The target is the N-terminal domain of Rho termination factor from Eubacteriales.

Target sequence: MRMIRKNVERIAETAEQETKLKAEGFKPLREEVEMQQSSNAPSNLTDLTVMQLKEFAKSKGLEGYSSLNKEELLAALKDVI

Starting antibody Fv, with each chain numbered sequentially: VH: QVQLVQSGAEVKKPGSSVKVSCKASGGTFNNNMFSWVRQAPGQGLEWMGWIYRRFDLTNYAQKFQGRVIITADESSNTAYMELNSLKSEDTAVYYCAKHYFIRGEYDPGYWTPLIDIWGQGTMVTVSS VL: DIVLTQTPLSLPVSLGDQASISCRSSQSLLHSNGNTYLHWYLQKPGQSPKLLIYKVSNRVSGVPDRFSGSGSGTDFTLKISRVEAEDLGVYFCSQQGGFTSMTFGAGTKLELK

Computed backbone of the complex, before any changes:
């Protein structure tokens, strides 16, 4: 969980760390911008992370994608989209 | 404000097929992703699949794989769900739903689709 | 396949009561990016479902602050501090953390005693 005090950020990975940071005046940081309708959807494969390109590769039925880097994933997906 | 309007109710015989339409209107219609979710009378929500036509991607729930076909026509802003080999247990309200996309401020490269807007539902009754 | 188990399935209340609804996932919903993609929907009688809370605890604009979501890993809770008549209906938890499959819990019907 990310936590913030003014402009200082910390990461609490355990309940004990979270309790300590709260005692020091840190509050949970909301990581999500307020949800709204947007044309800010991905429109290019290059906009996606490696993890999401692997999700697309799985959806296309490609095999062996788990060991590919971004450049290799983009090349493989370009051939089947 | 985007609205989803679905085709009217249908009564079908066992073994037949149904194709339900869902037209998006009333807003910017870019990069839409649609899900189909059904609800049998008195029961919960059951996700059937989604389509993201821009990347020619579909994902079907395993229960429906081989029986459901989800398509979209981007020029008409319309999604379709076809369910084949109908059985009485397929009697349900079928919802289309449009996904919203979230990018976290601290996770800007990871896109998260999230159902936000639902159609009014289409009742499909399968009876002898 | 991620299974979401809601308890209780039916929650009778009086107006003004506090309500608590549990959702348990068959596997951790904690994503490697640190986010947890567990969402809550409300379906009022005769209506389509509506998104209430996304990513565990984030209320959609217009959702009253008497609704709060919490939890981590596999255990999640939706609380209503003081139930009003407009809160009656069926609550569903749901998971989807990317361009992946999606699942719903079976629902919890919040109804008057």
């Amino acid at each position: 969980m990310r936590m913030i005090r003014k402009n200082v950020e910390r990461i609490a990975e355990t309940a004990e760390q979270e309790t300590k940071l709260k005692a020091e005046g840190f509050k949970p940081l909301r990581e999500e911008v307020e949800m709204q309708q947007s044309s800010n959807a991905p429109s290019n494969l290059t906009d996606l992370t490696v993890m999401q390109l692997k999700e697309f590769a799985k959806s296309k039925g490609l095999e062996g994608y788990s060991s590919l880097n971004k450049e290799e994933l983009l090349a493989a997906l370009k051939d089947v989209i | 404000q985007v609205q989803l309007v679905q085709s009217g109710a249908e009564v079908k015989k066992p073994g037949s097929s149904v194709k339900v339409s869902c037209k998006a209107s009333g807003g910017t219609f870019n990069n839409n992703m649609f899900s189909w979710v059904r609800q049998a009378p008195g029961q919960g929500l059951e996700w059937m699949g989604w389509i993201y036509r821009r990347f020619d991607l579909t994902n079907y729930a395993q229960k429906f794989q081989g029986r459901v076909i989800i398509t979209a026509d981007e020029s008409s802003n319309t999604a379709y769900m076809e369910l084949n080999s109908l059985k009485s247990e397929d009697t349900a309200v079928y919802y289309c739903a449009k996904h919203y996309f979230i990018r976290g401020e601290y996770d800007p490269g990871y896109w998260t689709p999230l159902i936000d807007i639902w159609g009014q539902g289409t009742m499909v009754t399968v009876s002898s | 396949d991620i299974v979401l188990t809601q308890t209780p399935l039916s929650l009778p209340v009086s107006l003004g009561d506090q309500a608590s609804i549990s959702c348990r996932s068959s596997q951790s919903l904690l994503h490697s990016n640190g986010n947890t993609y567990l969402h809550w929907y409300l379906q009022k009688p005769g209506q389509s479902p509506k998104l209430l809370i996304y990513k565990v605890s984030n209320r959609v604009s217009g959702v009253p602050d008497r609704f709060s979501g919490s939890g981590s890993g596999t255990d999640f809770t939706l609380k209503i501090s003081r139930v009003e008549a407009e809160d009656l209906g069926v609550y569903f938890c749901s998971q989807q953390g990317g361009f992946t499959s999606m699942t719903f819990g079976a629902g919890t019907k919040l109804e008057l005693k």

Every structure and binding outcome here is a computer prediction, not a measurement.

## Mutant 1: heavy E105Q, light S61Y

The edits neutralize heavy Glu105 in CDR-H3 and enlarge light Ser61 in CDR-L2. The starting design has no reliable pose, so their contacts are unknown.

Against the start, this mutant roughly ties on predicted affinity. Its pose is also uncertain, and neither edit is kept.

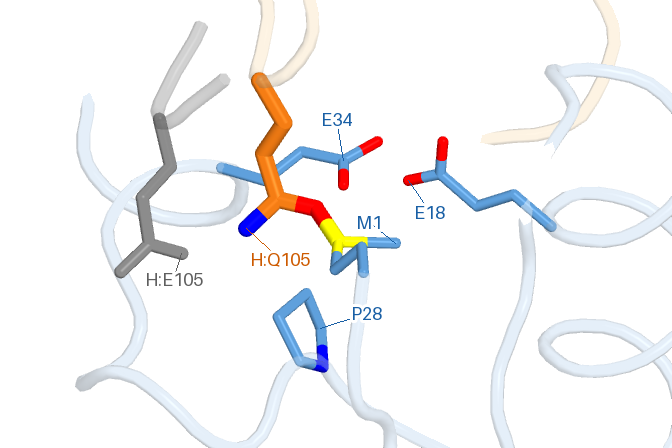
Heavy E105Q near target Met1, Glu18, Pro28 and Glu34, with the old binder overlaid on the new pose (old side chain gray, new orange, target residues blue). Each close-up shows one of several predicted models, with close polar atoms joined by dashes; the description keeps to bonds found in a majority of the models.

## Mutant 2: heavy G109S, Y110F

In CDR-H3, flexible Gly109 gains a small side chain and Tyr110 loses its hydroxyl.

Once these edits are made, the binder is expected to grip more loosely than the starting design. No dependable pose explains why, and both are dropped.

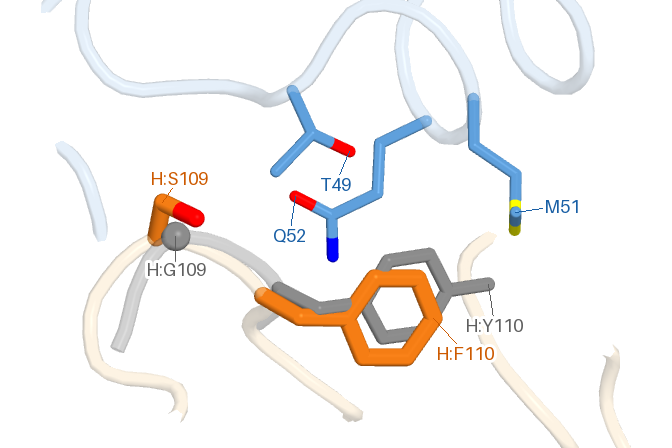
Heavy G109S and Y110F near target Thr49, Met51 and Gln52, with the old binder overlaid on the new pose.

## Mutant 3: heavy Y100V, W111M

Two CDR-H3 aromatics, Tyr100 and Trp111, become smaller hydrophobic residues without rings.

Compared with the start, the pair produces looser predicted binding. The contacts remain too uncertain to supply a reason, and the starting design stays.

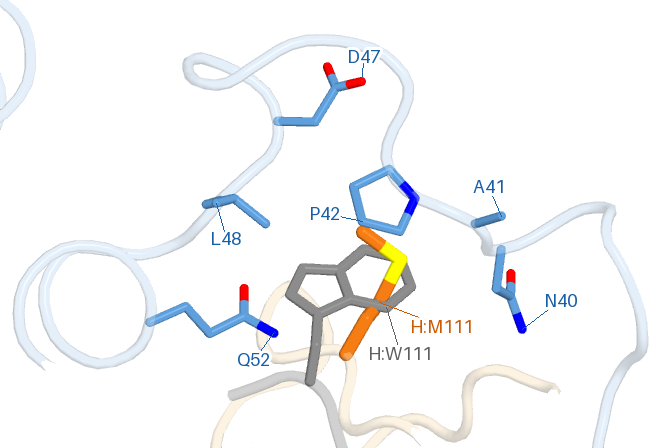
Heavy W111M with target Asn40, Ala41, Pro42, Asp47, Leu48 and Gln52.

## Mutant 4: heavy G104Y, G109Y

Gly104 and Gly109 in CDR-H3 both become bulky tyrosines.

Computed affinity declines relative to the start, so neither is kept. Both mutants that replace Gly109 lose ground, which may mean the loop needs its flexibility, though neither tests that position alone.

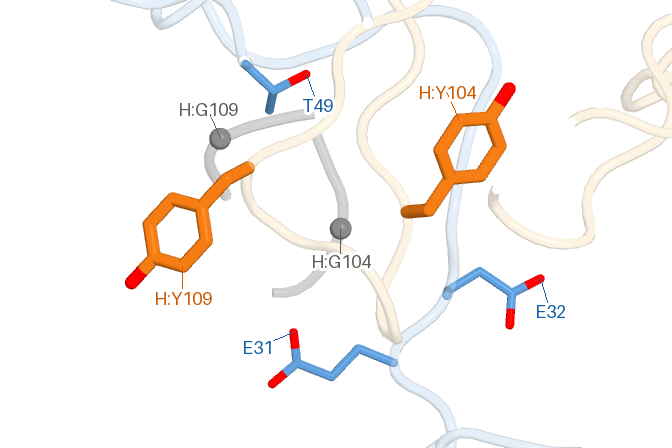
Heavy G104Y and G109Y with target Glu31, Glu32 and Thr49.

## Mutant 5: heavy L57A, W111F

Leu57 in CDR-H2 shrinks to alanine, and Trp111 takes a smaller aromatic ring.

Checked in silico, this looks like an upgrade on the start, and it becomes the best design so far.

A credible pose now emerges. Heavy Ala57 rests against target Phe56 and Ile81. Heavy Phe111 nestles among target Ala41, Pro42, Asp47 and Leu48, while its backbone hydrogen-bonds to Gln52. A phenyl ring may fit here better than bulky tryptophan or flexible methionine, but either edit could be responsible.

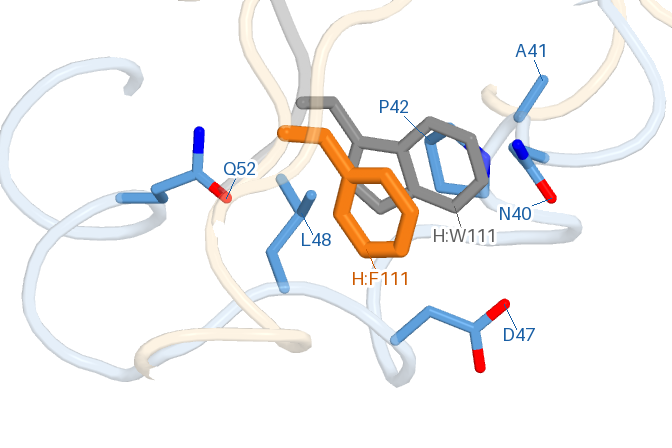
Heavy W111F with target Asn40, Ala41, Pro42, Asp47, Leu48 and Gln52.

## Mutant 6: heavy I102F

Ile102 in CDR-H3, which makes no consistent target contact, becomes phenylalanine.

This mutant is predicted to perform better than the best design so far, and the edit is kept.

The new ring only grazes target Asn40, but the pose shifts. Heavy Phe101 gains contact with Asn40, while heavy Ala57, Glu105 and Leu114 leave target Phe56, Arg30 and Met35, respectively. The benefit may be indirect, since these contacts don't clearly explain it.

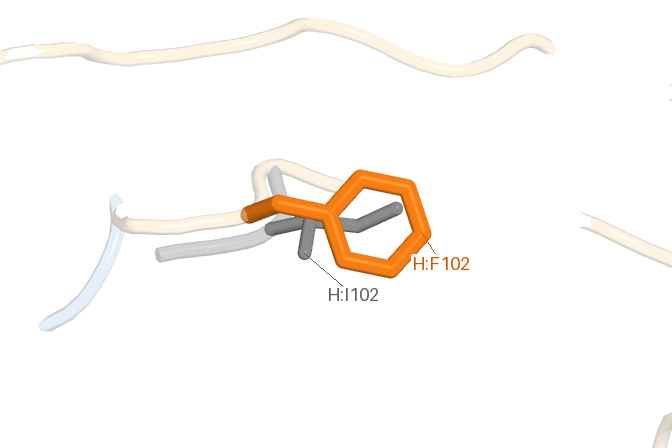
Heavy I102F, with the old binder overlaid on the new pose and no target residue close enough to draw.

## Mutant 7: heavy Y52F, F101Y

One ring loses a hydroxyl and another gains one. Tyr52 in CDR-H2 lies against target Pro42 and hydrogen-bonds to its backbone. Phe101 in CDR-H3 covers target Asn40, Ala41 and Pro42.

Against the best design so far, the mutant loses heavily on predicted affinity and is discarded.

No reliable pose remains. Phenylalanine at 52 cannot make the hydroxyl's hydrogen bond, a plausible cause, though Tyr101 might also crowd the target loop.

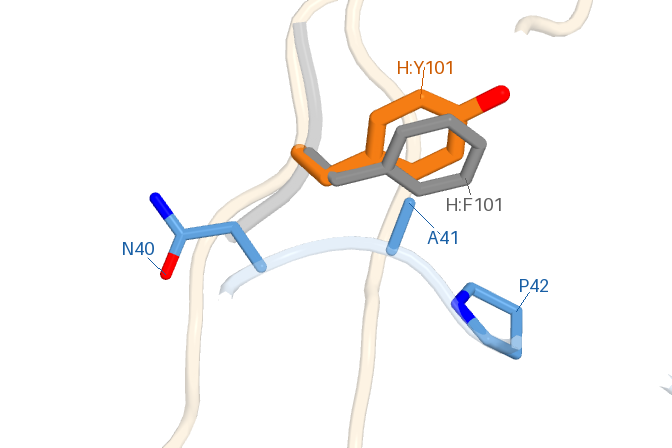
Heavy F101Y near target Asn40, Ala41 and Pro42, with the mutant overlaid on the earlier pose.

## Mutant 8: heavy R54N, Y100F

Arg54 in CDR-H2 hydrogen-bonds to the backbone of target Pro42 and touches Ser43. Heavy Tyr100 just brushes target Asn40.

With both edits, the binder is expected to grip more tightly than the best design so far, so they carry forward.

Asn54 preserves arginine's contacts with a shorter, neutral side chain. In a shifted pose, heavy Phe100 meets target Met35, a natural hydrophobic partner, and heavy Phe55 reaches target Ser43. Either edit could account for the gain.

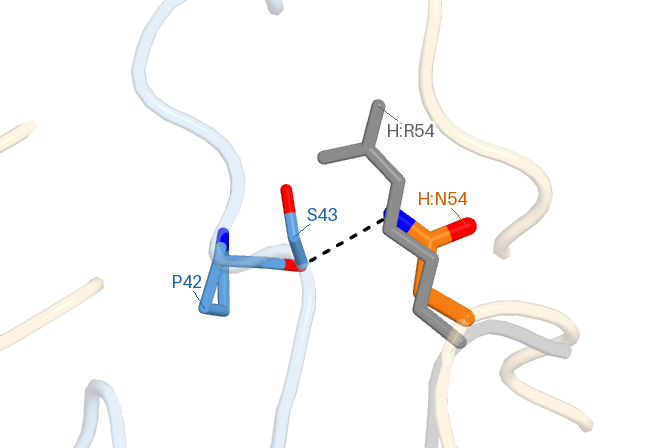
Heavy R54N near target Pro42 and Ser43, with the old binder overlaid on the new pose.

## Mutant 9: heavy F29H, Y52L

Phe29 in CDR-H1, which skims target Gln37, becomes histidine. Tyr52, hydrogen-bonded to target Pro42, becomes leucine.

Compared with the best design so far, the pair produces far looser modelled binding and is dropped.

His29 has no stable target contact, and Leu52 hardly reaches Pro42. Heavy Phe55 and Arg103 lose target Leu48 and Asn40, respectively, although heavy Leu114 regains Met35. Losing tyrosine's ring and hydrogen bond is the likelier cause.

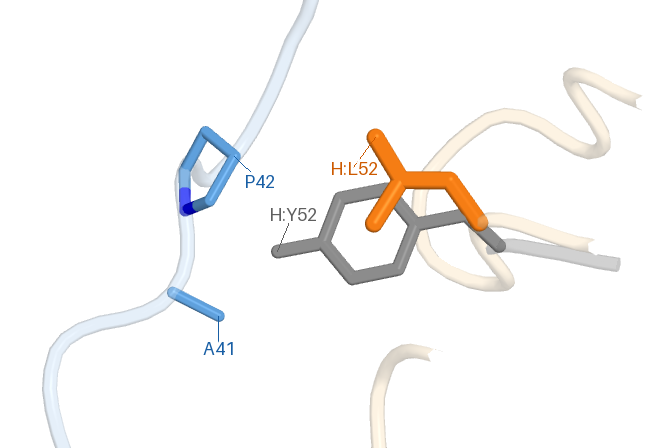
Heavy Y52L with target Ala41 and Pro42.

## Mutant 10: heavy Y110W, light Y54R

Heavy Tyr110 lies along a target helix at Gln52 and Glu55, hydrogen-bonding to the latter. Light Tyr54, in the framework, has no consistent target contact.

Computed affinity falls sharply relative to the best design so far, and neither edit stays.

Trp110 adds contact with target Met51 but lacks the Glu55 bond, while light Arg54 grazes target Glu34. The pose shifts, giving CDR-H3 new contacts at target Glu32, Val33 and Met35, but costing light-chain packing on Met51 and Glu55. The larger ring may disturb the fit along the helix, though the new charge could also matter.

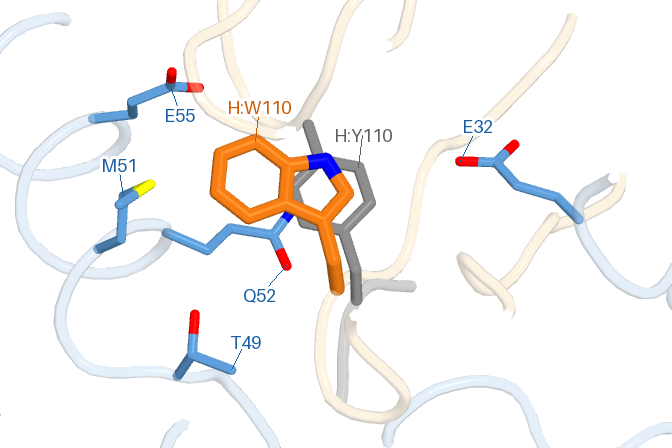
Heavy Y110W with target Glu32, Thr49, Met51, Gln52 and Glu55.

## Mutant 11: heavy F55Q

Phe55 in CDR-H2, which sits against target Pro42, Ser43, Asn44, Leu45 and Leu48, becomes polar glutamine.

In silico, this looks like a large downgrade from the best design so far, so phenylalanine stays.

Gln55 holds only Asn44 and Leu45. As the pose moves, heavy Asn54 loses its hold on target Pro42 and Ser43. This lone edit suggests that the proline and leucine patch needs a broad hydrophobic partner.

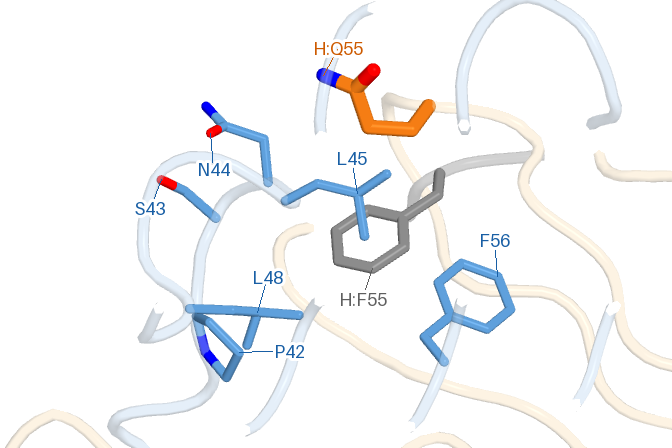
Heavy F55Q with target Pro42, Ser43, Asn44, Leu45, Leu48 and Phe56.

## Mutant 12: heavy Y52I, E105G

Tyr52, the partner of target Pro42, becomes isoleucine. Glu105, currently without a steady target contact, becomes glycine.

The mutant is predicted to perform far worse than the best design so far and is set aside.

Neither new residue engages the target, the pose shifts, and heavy Phe55 loses target Leu48. Glycine may loosen CDR-H3, but the thread shared with mutants 7 and 9 is the missing Tyr52 hydroxyl.

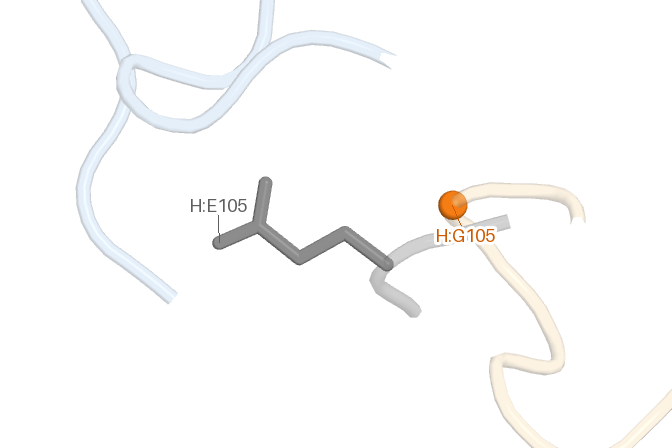
Heavy E105G, with the old binder overlaid on the new pose and no target residue close enough to draw.

## Mutant 13: heavy N54Q, A57P

Asn54, which bonds to the backbone of target Pro42 and touches Ser43, grows by one carbon. Ala57, against target Phe56 and Ile81 in the current pose, becomes proline.

Against the best design so far, this mutant loses badly on predicted affinity, and both edits are dropped.

Gln54 keeps Ser43 but misses the hydrogen bond, and Pro57 only brushes Ile81. Length alone is an unlikely explanation, because the longer arginine made that bond. Proline may instead distort CDR-H2.

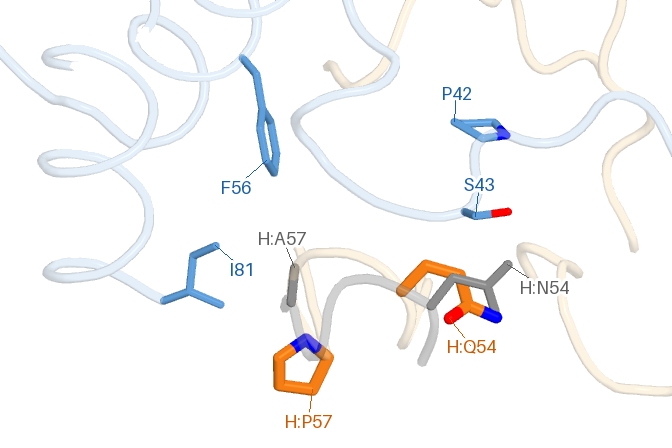
Heavy N54Q and A57P with target Pro42, Ser43, Phe56 and Ile81.

## Mutant 14: heavy Y106F

Tyr106 in CDR-H3, which leans on target Leu29, loses its hydroxyl.

The binder is expected to grip about as tightly as the best design so far, and the edit is not kept.

The pose shifts and Phe106 makes no lasting contact, suggesting that touching Leu29 contributes little.

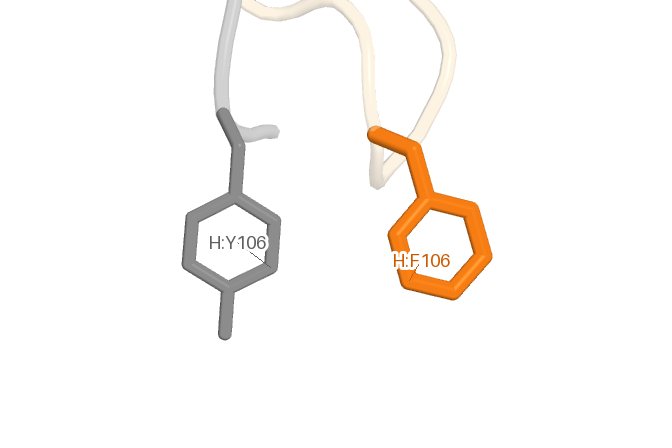
Heavy Y106F, with the old binder overlaid on the new pose and no target residue close enough to draw.

## Mutant 15: heavy N59Q, light G97H

Heavy Asn59 in CDR-H2 hydrogen-bonds to target Ser59. Light Gly97 in CDR-L3 has no regular target contact.

Compared with the best design so far, these edits produce tighter predicted binding, and both are kept.

Gln59 retains the bond, and His97 lightly touches target Glu55. In the adjusted pose, heavy Phe55 trades target Ser43 for Phe56, light Thr100 gains target Ser59, and light His31 loses its packing against Glu55. The new aromatic pairing may help, but neither edit can be credited alone.

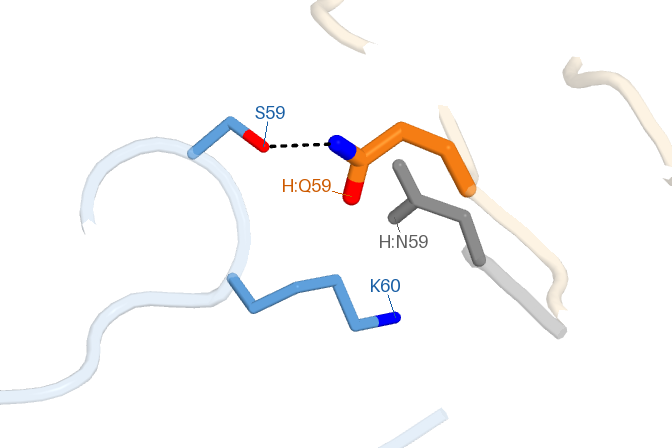
Heavy N59Q with target Ser59 and Lys60.

## What this target wants

The best design overall is mutant 15, carrying heavy R54N, L57A, N59Q, Y100F, I102F and W111F, plus light G97H. It is predicted to bind far better than the start, with moderate confidence in the interface.

Final sequence: VH: QVQLVQSGAEVKKPGSSVKVSCKASGGTFNNNMFSWVRQAPGQGLEWMGWIYRNFDATQYAQKFQGRVIITADESSNTAYMELNSLKSEDTAVYYCAKHFFFRGEYDPGYFTPLIDIWGQGTMVTVSS VL: DIVLTQTPLSLPVSLGDQASISCRSSQSLLHSNGNTYLHWYLQKPGQSPKLLIYKVSNRVSGVPDRFSGSGSGTDFTLKISRVEAEDLGVYFCSQQHGFTSMTFGAGTKLELK

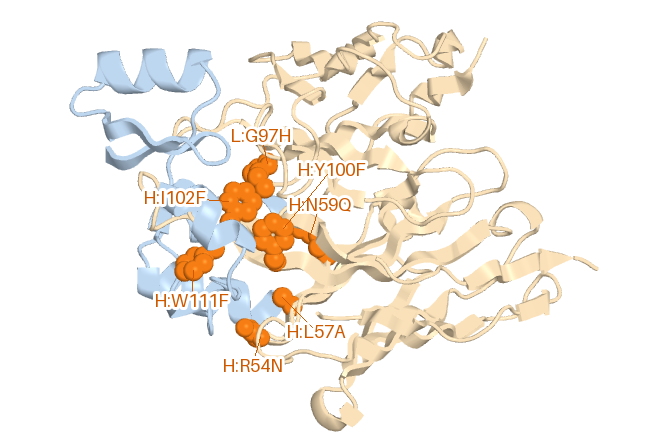
The final complex, with the target pale blue, the binder pale orange and side chains that differ from the start as orange spheres.

The predictions favor aromatic rings around target Pro42 and Leu48, supplied by heavy Phe55, Phe101 and Phe111 and light Phe99. They also favor hydrogen-bond donors for the Pro42 backbone, here heavy Tyr52 and Asn54. Along the neighboring target helix, heavy Tyr110 and light His31 bond to Glu55, and heavy Gln59 bonds to Ser59. Phenylalanine is favored at heavy 102 despite little direct contact, while heavy Ala57 and Phe100 have support only from paired edits.

The clearest things to avoid are a polar replacement for heavy Phe55 and the loss of heavy Tyr52, although the latter always comes with a second edit. More tentatively, the predictions argue against proline at heavy 57, tryptophan at heavy 110 and replacing heavy Gly109.